# Antibody Fv variants against an HTH cro/C1-type domain protein

The target is an HTH cro/C1-type domain-containing protein from Pseudomonadota.

Target sequence: MDAGLAFGKILRERRKLAGLTQEKLALEADVQRNYVSLIERGVHQPTINVIFKLAAALKCQPSALIADVEAIANEAVET

Starting Fv, numbered sequentially along each chain: VH: QVQLVQSGAEVKKPGASVKVSCKAFGYTITHRYMHWVRQAPGQGLEWVGWIFLQNGRTNYAQKFQGRVTMTRDTSISTAYMELSRLRSDDTAVYYCARLYMRIDALNIWGQGTMVTVSS VL: DIQMTQSPSSVSASVGDRVTIACRASESENSVFNWYQQRPGKAPQLLIYATSNLHSGVPSRFSGSGSGTDFTLTINSLQPEDFATYYCQQYRFNIITFGGGTKLEIK

The two are predicted to dock like this:
């Protein structure tokens, strides 16, 4: 799976679990709401600085966020 | 082939707990979500929740919050669902099902575990 | 909170008939819609994913269509093995909602 798509899936999952709208996450992370939407859809990939801001807003470690992304990005293709 | 094999049928009294196991074969469990779905006799499918097998993160349907606990033991490729404070309306077949993230669908299902709660 | 309304709840049909099953979601944003078949006494099996894609090994007499909140499963030329219960399912942010099911019975 593309890493940007995998990041978008994990960001959306963790945001929903935290009870945050895209708007509230964007406000807490000091980023634009549209940018959160684009990241979650896999259209844009976040910069490293934005990953840290998003993780802080989600109250998780940036490394925990990226570990989840790595795991689902490495999902084996089934034949 | 990937296969999910569940523990055997259980009979419980109201107020008890039950722990159902789901063992995976095919060696891909740690990069996947495992979902649990139940079906009361003659009824439809009801989503219970999921566990991310890599790290044990969970998400439960609101109906089950506070009564369900999902865990895993990656060393034996096994996921667990424990339901506490059982009631008669918890009588159902409980399925584990593996999410295939590339298609966002449950593509492999266990055979089901019948849990009967009766006084 | 997503609700899935599936209709009809049951249908009687004969071998060779064409059957259409409908599913309506209360919301559709960022959602994937799937169909499952459950034969009596068996676990559900994935039939169609992402509205219209046949899962591996599913016969071409099955088709799915829809957009927005309205989705359909069509079975052309029913076979004896098709008499089962069919469930639509919405997948949204790792939250799963099933329709109430449609029991397809032999007439």
């Amino acid at each position: 799976m593309d890493a940007g798509l995998a990041f978008g899936k994990i960001l959306r999952e963790r945001r929903k679990l935290a009870g945050l709208t895209q708007e509230k996450l964007a406000l807490e992370a000091d980023v634009q709401r549209n940018y959160v939407s684009l990241i979650e859809r896999g259209v844009h990939q976040p910069t490293i600085n934005v990953i840290f801001k998003l993780a802080a807003a989600l109250k998780c470690q940036p490394s925990a966020l990226i570990a989840d992304v790595e795991a689902i990005a490495n999902e084996a293709v089934e034949t | 082939q990937v296969q999910l094999v569940q523990s055997g049928a259980e009979v419980k009294k109201p107020g008890a707990s039950v722990k159902v196991s789901c063992k995976a074969f095919g060696y891909t469990i740690t990069h996947r979500y495992m979902h649990w779905v139940r079906q009361a006799p003659g009824q439809g499918l009801e989503w219970v929740g999921w566990i991310f097998l890599q790290n044990g993160r969970t998400n439960y349907a609101q109906k089950f919050q506070g009564r369900v606990t999902m865990t895993r033991d990656t060393s034996i490729s096994t996921a667990y669902m424990e339901l506490s404070r059982l009631r008669s309306d918890d009588t159902a077949v409980y399925y584990c099902a593996r999410l295939y993230m590339r298609i966002d669908a449950l593509n492999i299902w266990g055979q089901g575990t019948m849990v009967t709660v009766s006084s | 909170d997503i609700q899935m309304t599936q209709s009809p709840s049951s249908v009687s049909a004969s071998v060779g008939d064409r059957v259409t099953i409908a599913c309506r979601a209360s919301e559709s944003e960022n959602s994937v819609f799937n169909w499952y078949q459950q034969r009596p006494g068996k676990a559900p099996q994935l039939l169609i994913y992402a509205t219209s894609n046949l899962h591996s090994g599913v016969p071409s007499r099955f088709s799915g269509s829809g957009s927005g909140t309205d989705f359909t499963l069509t079975i052309n030329s029913l076979q004896p093995e098709d008499f089962a219960t069919y469930y639509c399912q919405q997948y949204r942010f790792n939250i799963i909602t099933f329709g109430g099911g449609t029991k397809l019975e032999i007439k």

All structures and binding outcomes here are computed predictions, with no experiment behind them.

## Step 1: VH Y33->Q + VH N59->L

VH Y33, in CDR-H1, lies against target E13 and hydrogen-bonds to it, while VH N59, in CDR-H2, contacts target L17. Replacing both is predicted to impair binding severely, so the starting design remains the incumbent.

The variant cannot be placed reliably on the target. Losing the tyrosine's ring and hydroxyl beside E13 is a plausible cause, but the two substitutions cannot be separated.

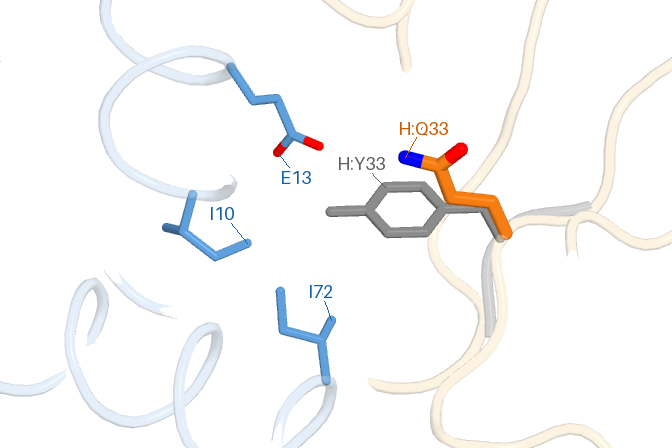
VH Y33->Q laid onto the earlier pose near target I10, E13 and I72, with the old side chain gray, the new one orange and target residues blue. These views use one predicted model apiece and draw its polar contacts as dashes; the text counts only contacts that most of the models share.

## Step 2: VH R102->L

In CDR-H3, VH R102 touches target E75 and V77 and makes hydrogen bonds with E75 that involve both backbones. The leucine variant is expected to be a much weaker binder and is dropped.

No dependable structure emerges. Leucine retains the backbone groups but has no side-chain donor, which suggests that arginine's polar tip or positive charge matters beside this acidic stretch.

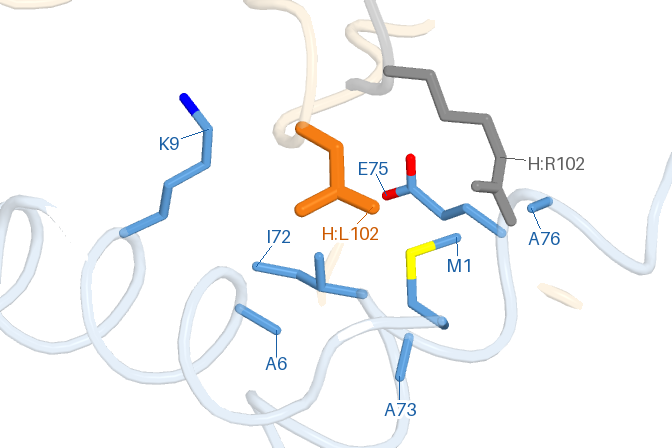
VH R102->L with nearby target residues, including M1, A73 and E75.

## Step 3: VH H31->W + VH Y100->D

VH H31 only grazes target A71. VH Y100 rests against target E75 and E78 and hydrogen-bonds to the E78 backbone. Predicted binding is greatly reduced by the pair, and the incumbent stays.

The new contacts are uncertain. Aspartate would bring negative charge near the glutamates, and tryptophan might crowd the helix carrying A71. Either could contribute.

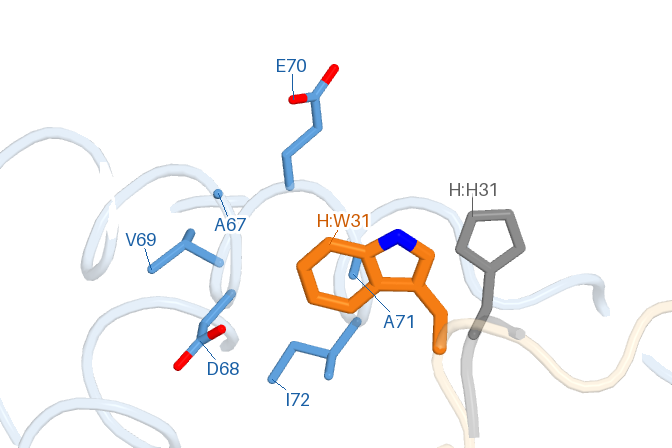
VH H31->W overlaid on the earlier pose, beside target residues A67 through I72.

## Step 4: VH F52->P + VL F93->Y

VH F52, in CDR-H2, covers target D68 and I72, and VL F93, in CDR-L3, leans on target R12 and K16. By the model, this variant is far less likely to bind, and neither substitution is kept.

Its bound arrangement is unresolved. Tyrosine merely adds a hydroxyl, whereas proline removes an aromatic ring and constrains the backbone, but this pair alone cannot assign the loss.

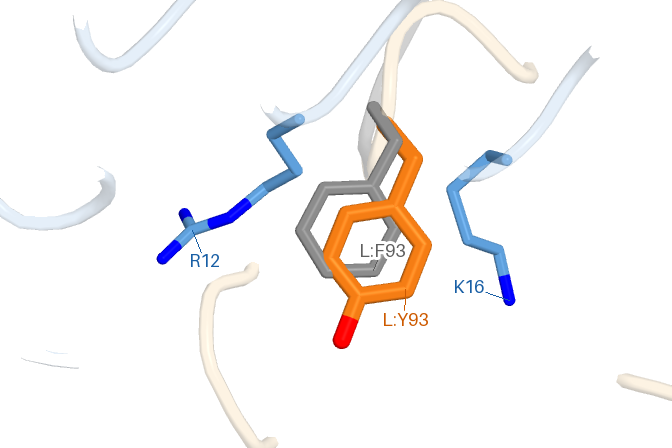
VL F93->Y laid onto the earlier pose, next to target R12 and K16.

## Step 5: VH F52->P

The proline now comes alone, replacing the ring that contacts target D68 and I72. The variant is predicted to bind much more weakly, leaving the incumbent in place.

Again there is no trustworthy pose. Proline is sufficient for a large loss, probably through missing nonpolar contact with I72, a distorted CDR-H2, or both. The effect of VL F93->Y remains unknown.

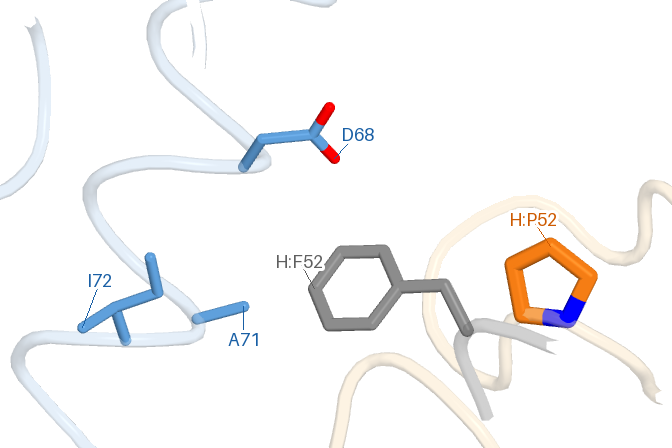
VH F52->P beside target D68, A71 and I72.

## Step 6: VH Y100->L

Leucine replaces the VH tyrosine that lies along target E75 and E78 and bonds to the E78 backbone. This is predicted to impair binding, though less drastically than the preceding substitutions, and tyrosine is retained.

Leucine's contacts cannot be read with confidence. It offers nonpolar bulk without a flat ring or hydroxyl, so it probably replaces only part of what tyrosine supplies.

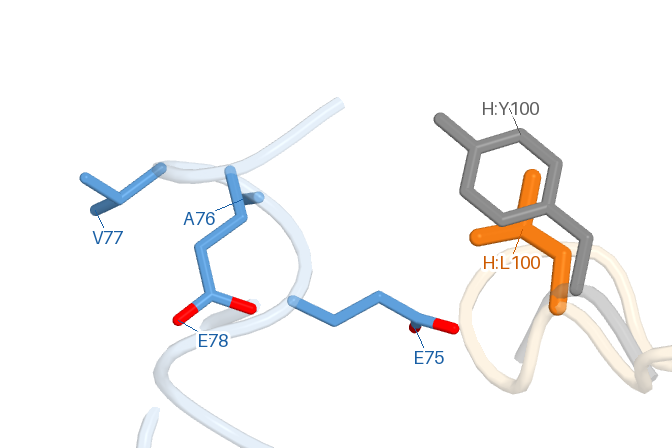
VH Y100->L along target E75, A76, V77 and E78.

## Step 7: VH H31->N

VH H31 makes only marginal contact with target A71. With asparagine there, predicted binding is improved, and the variant becomes the incumbent.

VH N31 settles against A71 and hydrogen-bonds to the backbone of target N74. Elsewhere, the VH M101 backbone gains a hydrogen bond to target K9. The compact amide seems to fit the end of the target helix, where backbone groups often have spare bonding capacity.

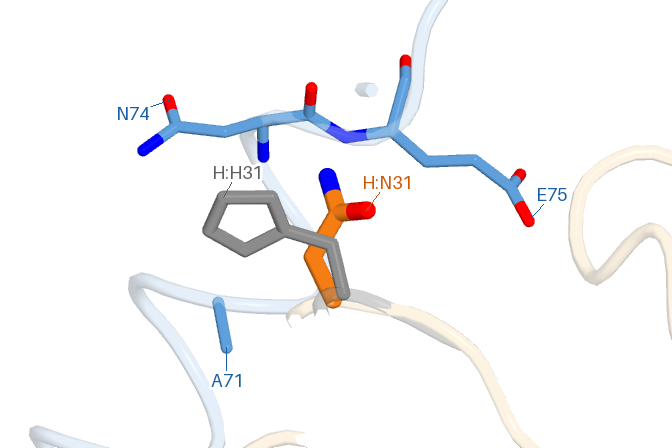
VH H31->N near target A71, N74 and E75.

## Step 8: VH R102->Y + VH N107->K

In the incumbent, VH R102 contacts target M1 and V77 and keeps its hydrogen bonds with E75. VH N107 hydrogen-bonds to target E78. The double variant is expected to be a far weaker binder and is set aside.

The model gives no reliable complex. Lysine near E78 might look complementary, but any benefit or harm from it is confounded with the removal of arginine.

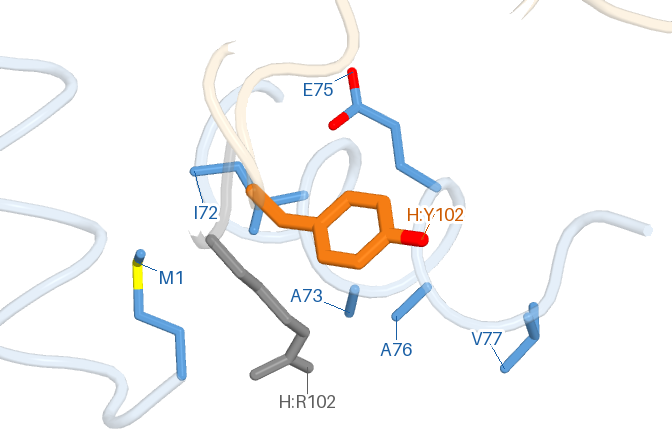
VH R102->Y among target residues including M1, E75 and V77.

## Step 9: VH R102->F

Only VH R102 changes here, at its site among target M1, E75 and V77. Predicted binding is sharply reduced, so arginine stays.

The phenylalanine variant has no well-defined pose. Leucine and phenylalanine each do badly alone, as does tyrosine in a pair. The likely lesson is that bulk cannot stand in for a long, cationic hydrogen-bond donor at this position.

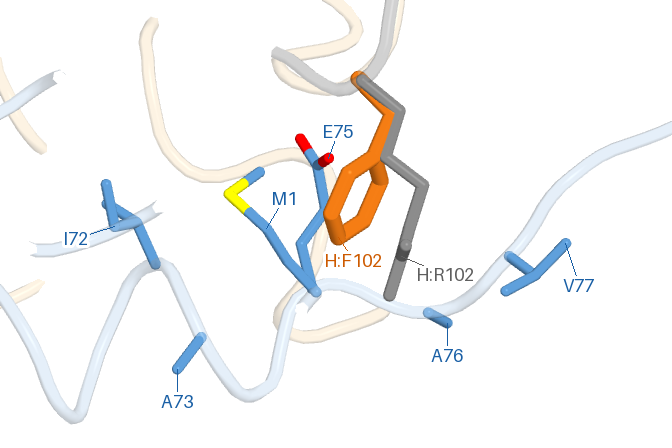
VH R102->F superimposed on the earlier pose, with target M1, E75 and V77 among its neighbors.

## Step 10: VH R57->E

VH R57, in CDR-H2, forms salt bridges with target E13 and D68 while lying against the like-charged target R14. Reversing its charge makes the Fv much less likely to bind, by the model, and the incumbent holds.

No credible pose is available. Glutamate could attract R14, but that is presumably outweighed by exchanging the salt bridges for repulsion from E13 and D68.

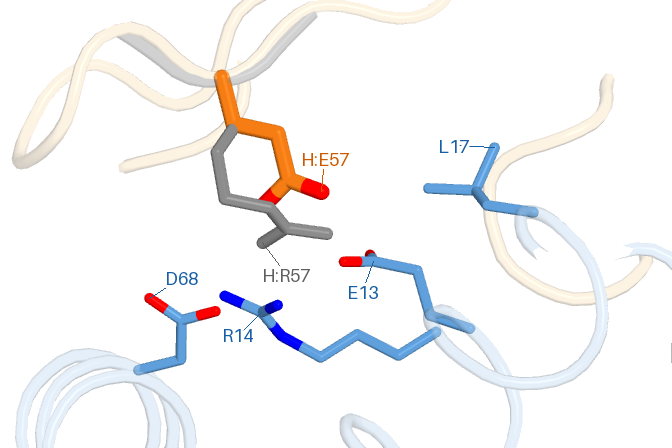
VH R57->E placed on the earlier pose amid target E13, R14, L17 and D68.

## Step 11: VH Q54->L + VL F93->D

VH Q54 contacts target A71, and VL F93 lies across target R12 and K16. This variant is predicted to bind more tightly, and both substitutions are carried forward.

VL D93 keeps contact with K16 and forms a salt bridge to it. VH L54 only brushes target A67, D68 and A71, and the VH M101 backbone bond to target K9 disappears. Matching an acid to a basic patch is an appealing explanation, although neither substitution is tested alone.

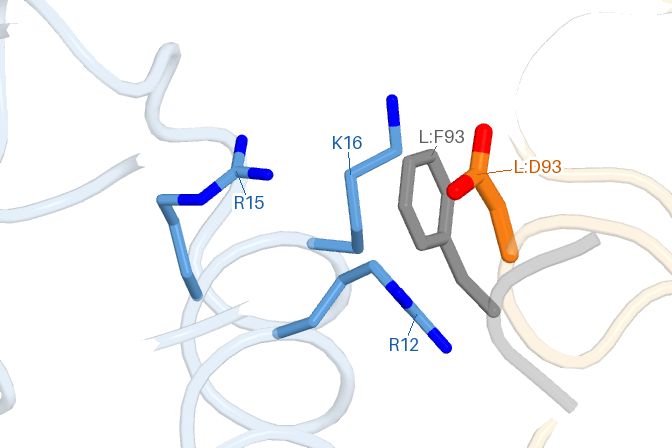
VL F93->D facing target R12, R15 and K16.

## Step 12: VH W50->Y

VH W50, in CDR-H2, sits against target E13 and L17. Tyrosine is predicted to improve binding and joins the incumbent.

VH Y50 stays against E13 and adds a hydrogen bond to it. It gives up contact with L17, which VH R57 now reaches. The smaller ring probably helps by presenting a hydroxyl to the carboxylate, as VH Y33 already does.

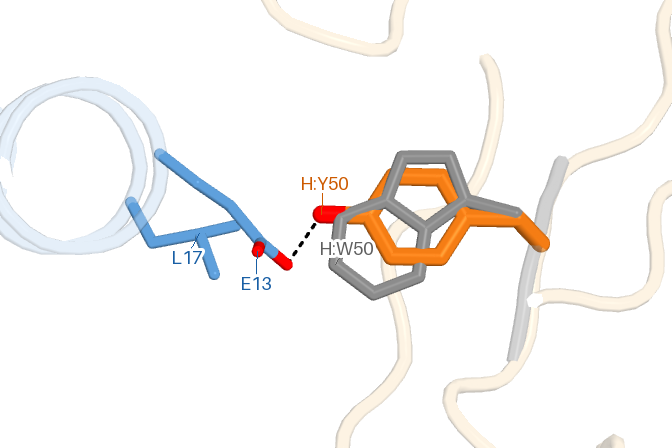
VH W50->Y next to target E13 and L17.

## Step 13: VH I29->F

VH I29 belongs to CDR-H1 but has no persistent contact with the target. Predicted binding is essentially unchanged with phenylalanine, and the incumbent keeps isoleucine.

VH F29 does not engage the target consistently either. Exchanging one hydrophobic side chain for another here apparently matters little to the interface.

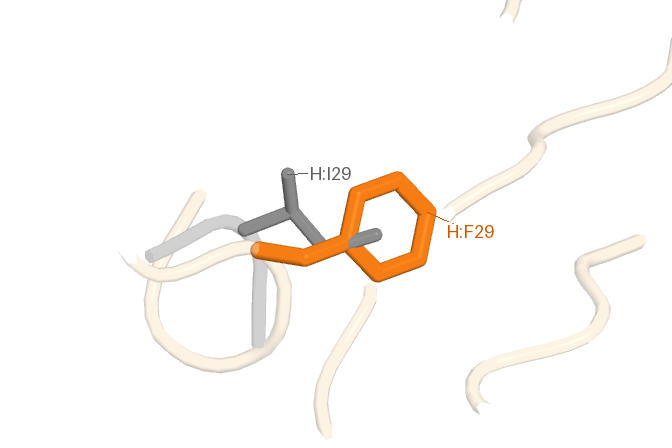
VH I29->F, with no target residue close enough to be drawn.

## Step 14: VH Y33->R + VH Y100->E

Both tyrosines combine close contact with hydrogen bonding: VH Y33 at target E13, and VH Y100 along target E75 and E78. Charged replacements are predicted to impair binding heavily and are not adopted.

The resulting geometry is uncertain. Arginine could in principle pair with E13 but may not fit, while glutamate would face an already acidic segment. As in step 3, the acid at VH position 100 is suspect without being isolated.

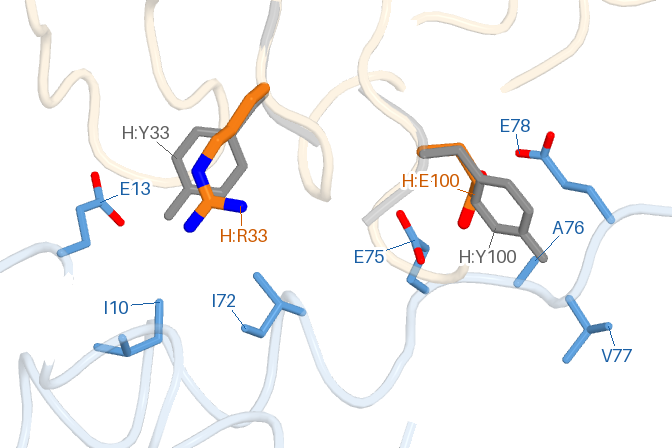
VH Y33->R + VH Y100->E laid onto the earlier pose, with target residues including E13, E75 and E78.

## Step 15: VH R32->Y + VH L99->M

VH R32 lies against target E75 and forms salt bridges with E75 and E78, while VH L99 just skims E75. The variant is expected to be a stronger binder and takes over as the incumbent.

VH Y32 keeps the E75 contact and hydrogen-bonds to the target A76 backbone, and VH M99 remains peripheral. VH N31 now touches E75, while VH Y100 and VH R102 gain hydrogen bonds to the backbones of target A76 and A73, respectively. A closer fit to the target backbone may outweigh the lost salt bridges, but the credit belongs to the pair.

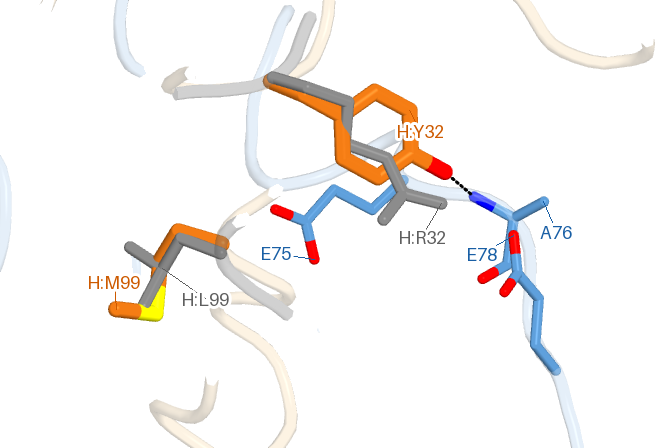
VH R32->Y + VH L99->M beside target E75, A76 and E78.

## Step 16: VL N30->Q

VL N30, in CDR-L1, touches target R12. Lengthening it to glutamine leaves predicted binding about the same, so the incumbent stands.

VL Q30 adds a hydrogen bond to R12. However, VL D93 loses contact with R12, VH R102 loses target V77, and VL N94 no longer hydrogen-bonds to target E13. The gain and losses may roughly cancel.

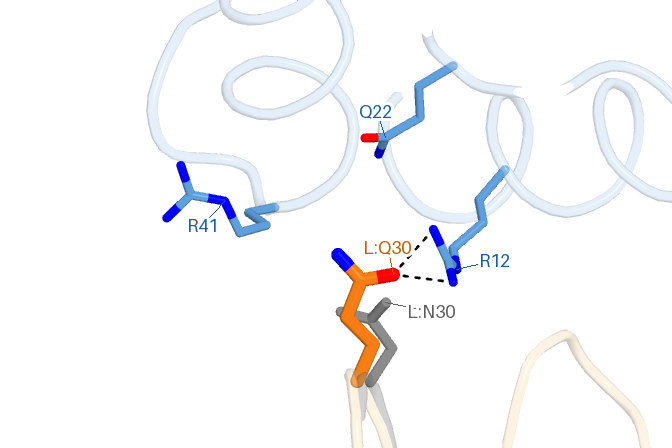
VL N30->Q near target R12, Q22 and R41.

## What the predictions favor for this target

The best design is the incumbent from step 15, carrying VH H31->N + VH R32->Y + VH W50->Y + VH Q54->L + VH L99->M + VL F93->D. It is predicted to bind far more tightly than the start, with a confidently modelled interface.

Final sequence: VH: QVQLVQSGAEVKKPGASVKVSCKAFGYTITNYYMHWVRQAPGQGLEWVGYIFLLNGRTNYAQKFQGRVTMTRDTSISTAYMELSRLRSDDTAVYYCARMYMRIDALNIWGQGTMVTVSS VL: DIQMTQSPSSVSASVGDRVTIACRASESENSVFNWYQQRPGKAPQLLIYATSNLHSGVPSRFSGSGSGTDFTLTINSLQPEDFATYYCQQYRDNIITFGGGTKLEIK

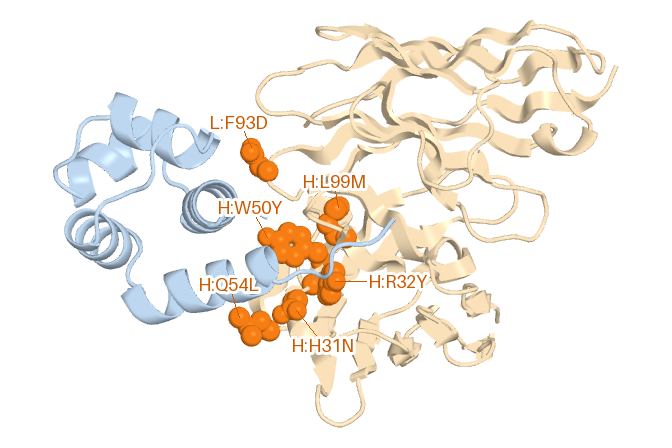
The whole final complex, with the target pale blue, the binder pale orange and side chains that differ from the start as orange spheres.

Around target E13 and D68, the predictions favor hydrogen-bond donors and positive charge. VH Y33, VH Y50 and VL N94 bond to E13, VH N55 bonds to D68, and VH R57 bridges the two acids. Next to them, aromatic VH F52 covers target I72.

Along target A73 to E78, they favor side chains that can hydrogen-bond to the backbone: a small amide at VH 31, tyrosines at VH 32 and VH 100, and arginine at VH 102. The target's basic residues meet acids in the best design, with VL D93 pairing with R12 and K16, and VH D104 with K9. Support for VH Y32 and VL D93 comes only from paired substitutions, and that for VH N55, VH D104 and VL N94 only from modelled contacts.

The predictions argue against glutamate at VH 57, proline at VH 52, and purely hydrophobic replacements at VH 100 or VH 102. Acids at VH 100 and replacements for VH Y33 also look unfavorable, though these appear only in combinations.